# Side-chain changes in a minibinder against a YhcH/YjgK/YiaL family protein

The target is a YhcH/YjgK/YiaL family protein from *Pygmaiobacter massiliensis*.

Target sequence: MILDNIAHRDSYRQMADLTQVLEYMAEQTVQTMPEAPMQLREGEVFVNPARFTTKPLEECRFELHRNFADVHYILEGSETIIVADIAETTETTPYNQTQDISFATCTKGVVCTLYPGDFLVCFPQDAHRVGIMQNAPAPVKKLIGKIKM

Starting binder: QKKKVTAKQRRELRELFGPTARGYFRYFKEKGLSIEEAVDRFLFNNSFAANELLNIFHDDGNDLSDDEAYKQGIEFFEEEAEEVYEEYEEERR

Predicted structure:
């Protein structure tokens, strides 16, 4: 996993796909946020808009992706994401190949709280429990980069 | 007999993600995706919507497994996509 701020994106210049995602993200505001997926390289590198309300921890599940890495980037609000090694998880749904997802439970993890400008990269080995509130349910506007692995 | 999700549960999911899902389904219609492909792409791109459908569809008194609840959530989003696709076609007539 990588947890950092968009201001430090030059540190990742050796990772071409991540750099492309971060440069796109750095150009966006809440007002310029796309309404649908933005393809940076069709089907391989793209950025999704997401808007939702954060929830109590017990209502949030770990996700696993096998074919894509995620880049979570906050535009407005805040979100807590817990990251755990896939080896420590127990899947609760079978892997869905077309959606590249399964859900899981885990009692361990690294707690990452993201504010506007922060990003978190989750590779396929990084199970991530997303959408967790800080103090109370609150709206979040974010971009989620997808990088084919 | 396995239980079905209730009208209340479906309405709750629609209120939470209906507007977001409709924007994506219009985009996927413009790209020429089928209903099934559009729902697959929506959930691929919005995994927290998948998390929320499981929360809503596993309300107390429901004996659905996560897998069965997820399948019924797919059916819900397929219905939403069908509505959007029909609206899109009617706008072009």
């Amino acid at each position: 996993m990588i947890l950092d701020n968009i201001a430090h994106r030059d540190s990742y210049r050796q990772m071409a796909d991540l750099t492309q995602v971060l440069e796109y993200m750095a150009e966006q505001t809440v007002q310029t946020m796309p309404e649908a997926p933005m393809q940076l390289r069709e089907g391989e590198v793209f950025v999704n808009p997401a808007r939702f309300t954060t929830k109590p921890l017990e209502e949030c599940r770990f996700e696993l992706h096998r074919n894509f890495a995620d880049v979570h980037y906050i535009l407005e609000g805040s979100e807590t994401i817990i990251v755990a090694d896939i080896a420590e998880t127990t899947e609760t749904t079978p892997y869905n190949q077309t959606q590249d997802i399964s859900f899981a439970t885990c009692t361990k993890g690294v707690v990452c709280t993201l504010y506007p400008g922060d990003f978190l990269v989750c590779f396929p080995q990084d199970a991530h429990r997303v959408g967790i509130m800080q103090n109370a349910p609150a709206p979040v506007k974010k971009l989620i980069g997808k990088i084919k692995m | 007999q396995k239980k079905k999700v209730t009208a209340k549960q479906r309405r709750e999911l629609r209120e939470l993600f209906g507007p977001t899902a409709r924007g994506y389904f219009r985009y996927f219609k413009e790209k020429g995706l089928s209903i099934e492909e559009a729902v697959d792409r929506f959930l691929f791109n919005n995994s927290f919507a998948a998390n929320e459908l499981l929360n809503i569809f596993h309300d107390d008194g429901n004996d659905l497994s996560d897998d069965e609840a997820y399948k019924q959530g797919i059916e819900f989003f397929e219905e939403e996509a069908e509505e959007v696709y029909e609206e899109y076609e009617e706008e072009r007539r």

All structures and outcomes here are computed predictions, and none has been tested by experiment.

## Step 1: L43G and S47T

With L43G in the binder's second helix and S47T in its third, predicted affinity falls sharply. Originally, Leu43 rests against target Gln99 and Ser47 hydrogen-bonds to target Glu63; the variant cannot be placed reliably. Glycine may weaken the helix, or threonine may crowd a polar site, but their effects cannot be separated.

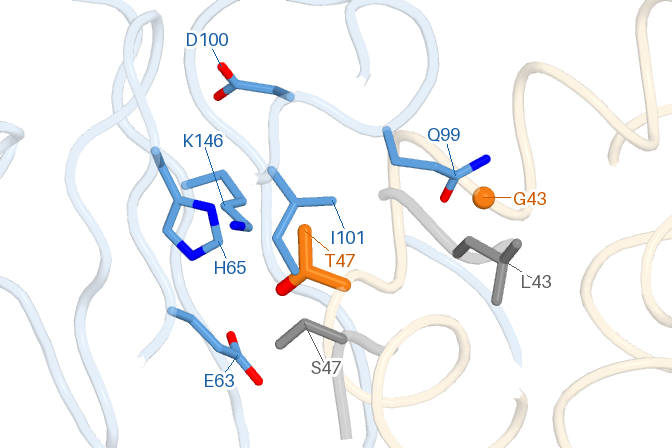
L43G and S47T near target Glu63 and Gln99, with old side chains gray, new ones orange and target residues blue. Only one of the repeated predictions is pictured each time, with dashes for its possible hydrogen bonds; the text follows the consensus of the predictions, so the two can differ.

## Step 2: N45S

The change N45S, in the second helix, lowers predicted affinity. Serine keeps a hydrogen bond to target Asn48 but loses asparagine's packing against it, probably through shorter reach. Binder Arg41 also loses its bond to the backbone of target Thr98.

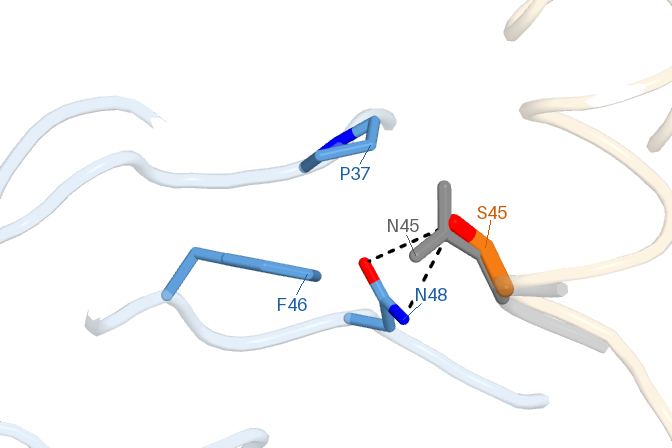
N45S beside target Pro37, Phe46 and Asn48.

## Step 3: L43D

Predicted affinity falls steeply with L43D alone. Leucine lay against target Gln99, whereas the aspartate variant finds no dependable binding position. A short, charged side chain probably pays heavily for shedding water where a nonpolar one fitted.

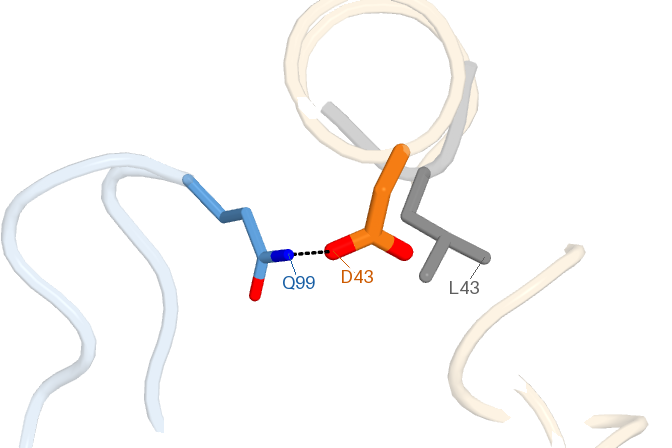
L43D beside target Gln99.

## Step 4: L43M and A50N

When L43M is paired with A50N in the third helix, predicted affinity falls. Met43 still meets target Gln99, and Asn50, like alanine, touches target Phe103. Hydrogen bonds from binder Asp40 and Arg41 to target Thr98 disappear, but the contacts offer no clear cause.

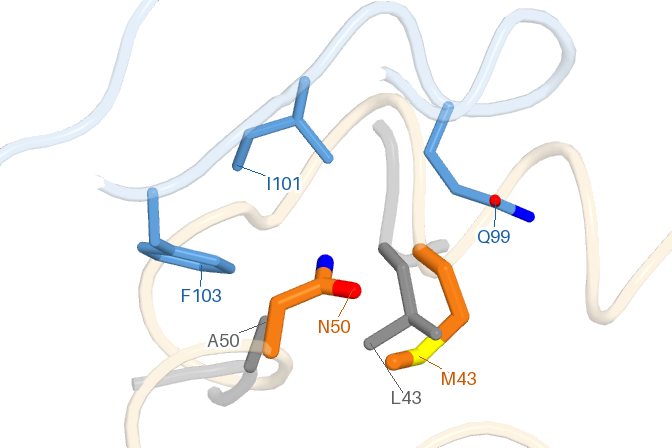
L43M and A50N with target Gln99, Ile101 and Phe103.

## Step 5: A50L

The change A50L raises predicted affinity, and this variant replaces the starting binder as the working design. Alanine reached only target Phe103, while leucine also reaches Ile101, probably covering this hydrophobic patch more fully. The bonds to target Thr98 vanish here too, so their loss alone is unlikely to explain step 4.

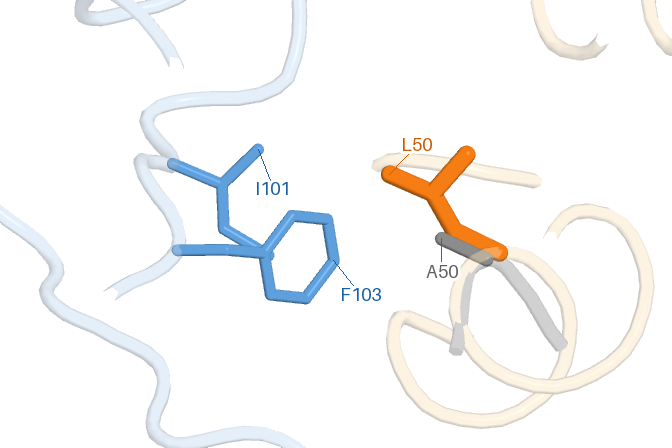
A50L beside target Ile101 and Phe103.

## Step 6: N45S and F48Y

Combining N45S with F48Y, in the third helix, makes predicted affinity rise, and both changes are kept. Binder Phe48 lay against target Phe52, Val130 and Gly131. Tyrosine retains these partners, extends to target Ala50 and Ile144, and hydrogen-bonds to Glu79 and Lys142. Binder Ser45 touches target Asn48 without asparagine's hydrogen bonds.

Since N45S alone was unfavorable in the starting binder, tyrosine is the likelier source of the gain, although it is not tested separately. Its ring and hydroxyl seem suited to a nonpolar site bordered by charges.

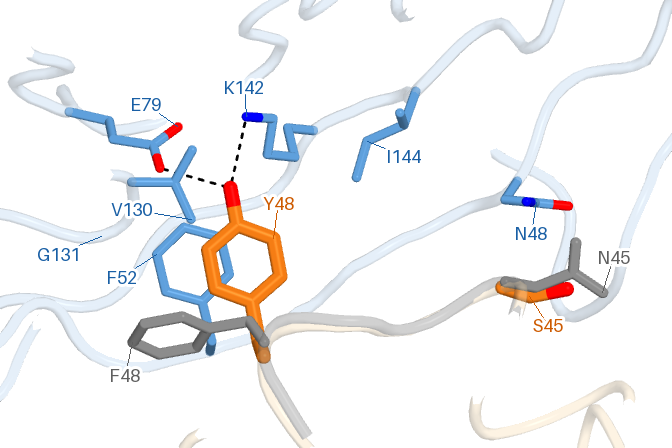
N45S and F48Y among target Asn48, Phe52, Glu79, Val130 and Lys142.

## Step 7: S47N

With S47N, predicted affinity drops sharply. Serine's hydrogen bond to target Glu63 gives way to simple contact, and asparagine bonds to target His65 instead. Nearby, binder Asn51 loses bonds to target Glu59 and Arg61, suggesting that the larger side chain unsettles the third helix's fit.

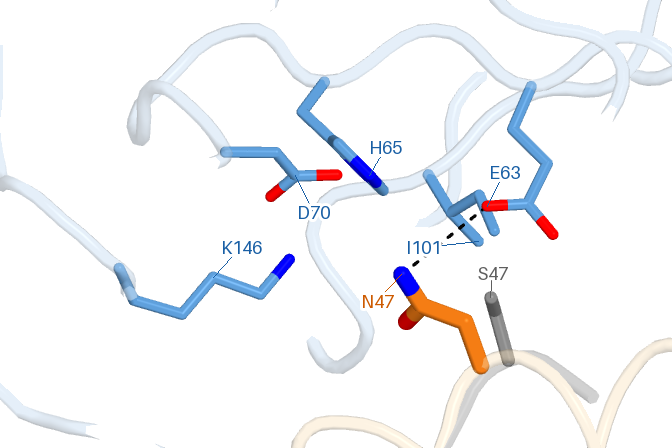
S47N near target Glu63 and His65.

## Step 8: L50G and Y70N

Together, L50G and the fourth-helix change Y70N bring a large fall in predicted affinity. Leu50 covered target Ile101 and Phe103, and Tyr70 both touched and hydrogen-bonded to target Gln99. Neither replacement holds a lasting contact, and the binder shifts. New hydrogen bonds form elsewhere but apparently cannot offset the lost packing.

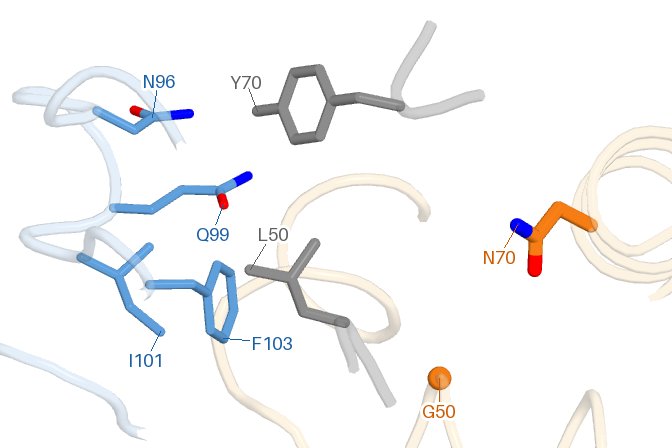
L50G and Y70N with target Asn96, Gln99, Ile101 and Phe103.

## Step 9: N55I

Placing N55I in the third helix lowers predicted affinity greatly. Asparagine hydrogen-bonded to target Arg61 and the backbone of Glu59. Isoleucine's side chain can do neither and leans against target Lys55 instead. This edge of the site appears to need a polar partner.

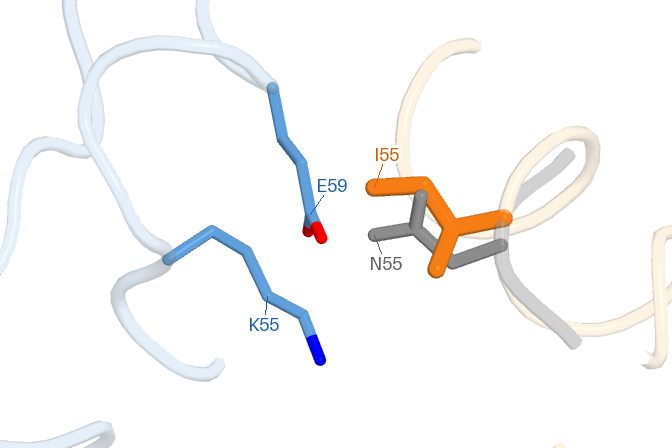
N55I near target Lys55 and Glu59, with the old binder superimposed on the new pose.

## Step 10: L50D and N55F

The pair L50D and N55F sends predicted affinity far down. No reliable complex emerges. Either change could be responsible: aspartate puts a charge where leucine met target Ile101 and Phe103, and phenylalanine cannot reproduce asparagine's bonds to target Glu59 and Arg61.

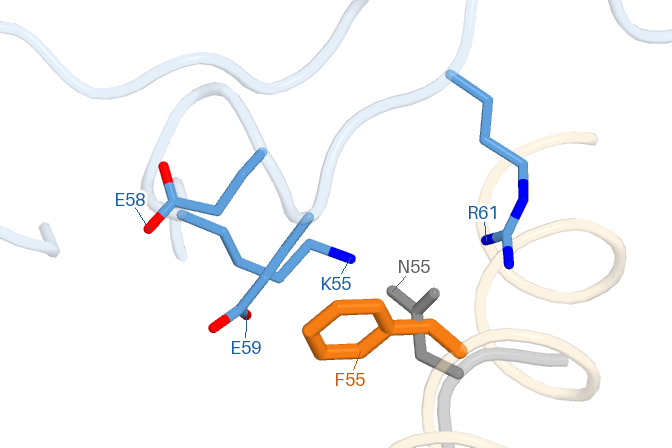
N55F near target Lys55, Glu59 and Arg61, with the variant superimposed on the earlier design's pose.

## Step 11: G23S and N51Q

Predicted affinity rises with G23S in the first helix and N51Q in the third, and both enter the working design. Ser23 rests on target Glu35, which glycine only grazed. Gln51 gives up asparagine's bond to the backbone of target Glu59, but stays bonded to Arg61, reaches Phe103 and hydrogen-bonds to Glu63. Binder Asp66 also gains a salt bridge to target Arg61. Added reach may help at either position, so the credit cannot be divided.

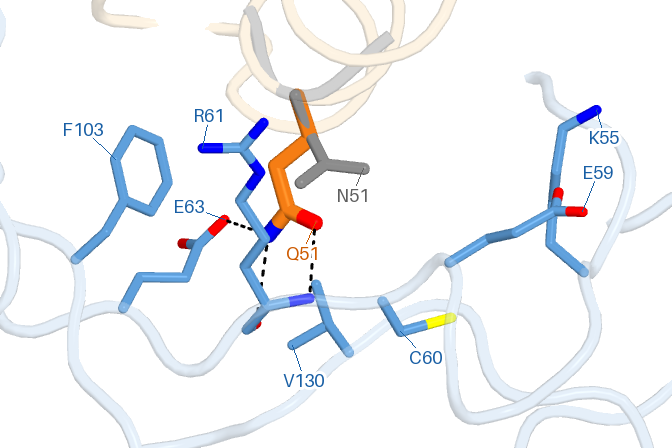
N51Q among target Glu59, Arg61, Glu63 and Phe103.

## Step 12: E36K and Y70F

After E36K in the second helix and Y70F, predicted affinity is essentially level, and neither change is kept. Binder position 36 makes no persistent target contact with either charge. Phe70 loses tyrosine's hydrogen bond to target Gln99 and only brushes Asn96 and Gln99. That bond seems to matter little, unless the charge reversal masks a cost.

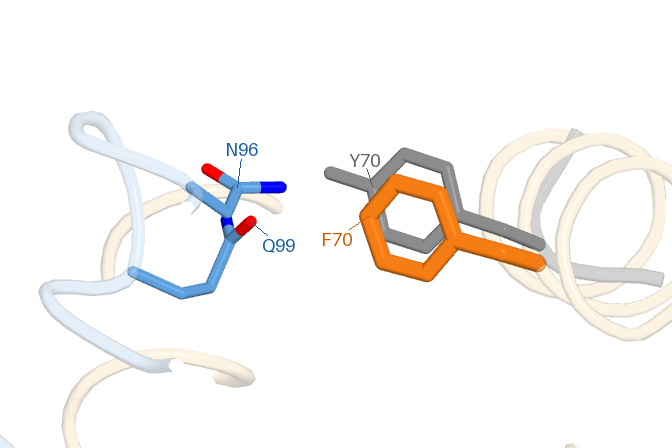
Y70F beside target Asn96 and Gln99.

## Step 13: S23H and L54D

Introducing S23H with the third-helix change L54D causes a steep fall in predicted affinity. His23 still touches target Glu35. Asp54 keeps leucine's contacts with target Arg61 and Phe103 and even forms a salt bridge to the arginine. Burying a carboxylate beside an aromatic ring may cost more than the bridge returns. Histidine could also contribute, since first-helix contacts with target Ala36 and Phe52 are lost.

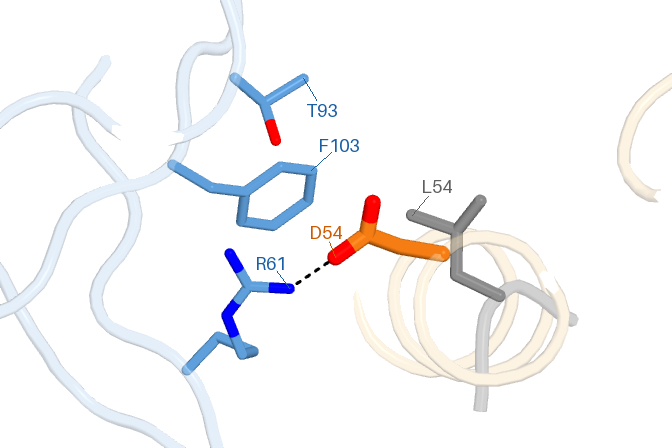
L54D near target Arg61, Thr93 and Phe103.

## Step 14: F44K

In the second helix, F44K lowers predicted affinity. Phenylalanine nestled among target Phe46, Phe68, Gln99 and Asp100, whereas lysine retains only Gln99 and forms no salt bridge with Asp100. A flexible, charged chain seems a poor substitute for a ring among aromatic neighbors.

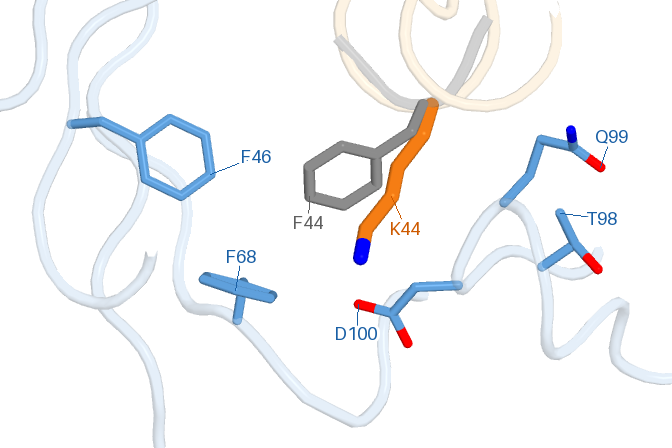
F44K among target Phe46, Phe68, Gln99 and Asp100.

## Step 15: Y48I

Predicted affinity falls with Y48I. Of tyrosine's partners, isoleucine keeps only target Phe52, and the hydrogen bonds to Glu79 and Lys142 disappear. Hydrophobicity alone appears insufficient without the ring's reach and polar tip.

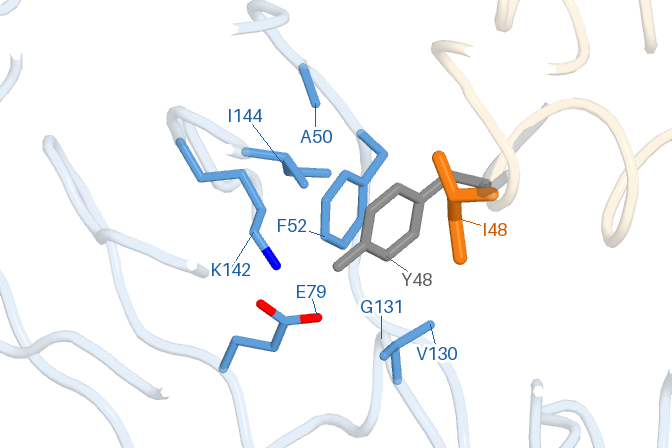
Y48I with target Phe52, Glu79, Val130 and Lys142.

## Step 16: A49V

The third-helix change A49V produces a large drop in predicted affinity. Neither residue steadily touches the target, yet neighboring binder Tyr48 loses its hold on target Glu79, and binder Phe17 leaves target Phe52. The effect is probably indirect: valine is bulkier and less suited to helices, and may distort the binder's own packing.

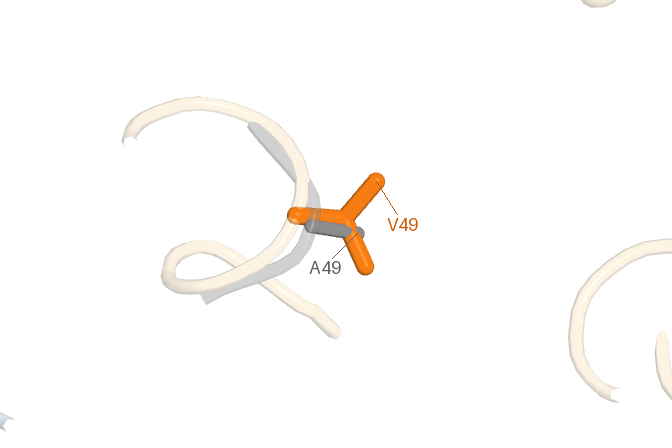
A49V, with no target residue near enough to be drawn.

## Step 17: Y48I and Y70F

With Y48I and Y70F combined, predicted affinity falls, leaving the working design unchanged. Ile48 again retains only target Phe52, Phe70 loses the bond to target Gln99, and the salt bridge from binder Asp66 to target Arg61 breaks. The outcome resembles Y48I alone, suggesting that position 48 accounts for most of the loss.

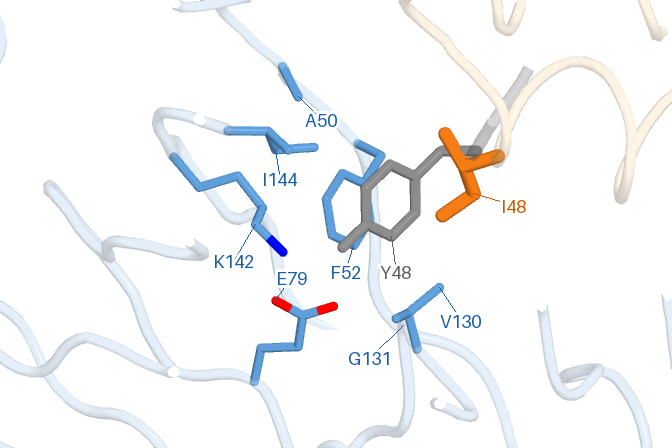
Y48I among target Ala50, Phe52, Glu79, Lys142 and Ile144.

## The design carrying G23S, N45S, F48Y, A50L and N51Q

The working design from step 11 is the best overall. Its predicted affinity is far above that of the starting binder, and its interface is modelled with confidence.

Final binder: QKKKVTAKQRRELRELFGPTARSYFRYFKEKGLSIEEAVDRFLFSNSYALQELLNIFHDDGNDLSDDEAYKQGIEFFEEEAEEVYEEYEEERR

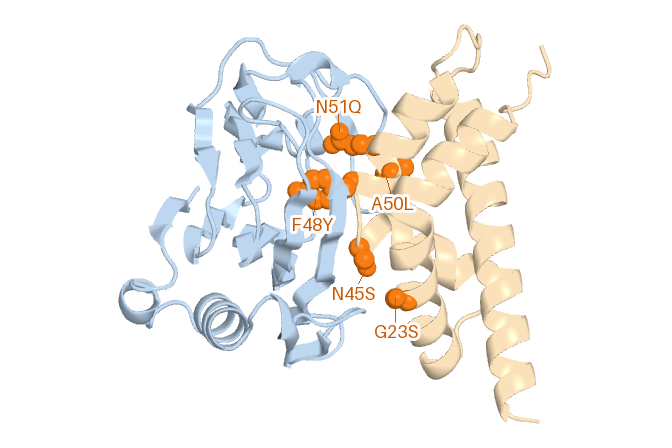
The final complex, with the target pale blue, the binder pale orange and side chains that differ from the start as orange spheres.

## What this target wants from a binder

The predictions favor an interface centered on the binder's second and third helices. Its aromatic anchors are Phe44, against target Phe46 and Phe68, and Tyr48, spanning from target Phe52 to Glu79 and Lys142. Leucine is favored at binder position 43 beside target Gln99, and at position 50 over target Ile101 and Phe103. It probably suits position 54 too, although that evidence comes from a paired change.

Around these anchors, the predictions favor polar side chains of suitable length: binder Ser47 for target Glu63, and binder Asn55 for target Glu59 and Arg61. Binder Ser23 and Gln51 are supported only as a pair, Ser45 shows no benefit of its own, and the hydroxyl of Tyr70 appears dispensable.

The predictions argue against placing charges or glycine at the nonpolar positions, enlarging binder Ser47, or making position 55 hydrophobic. They also favor keeping binder Ala49 small, apparently because a residue with no steady target contact can still position its neighbors.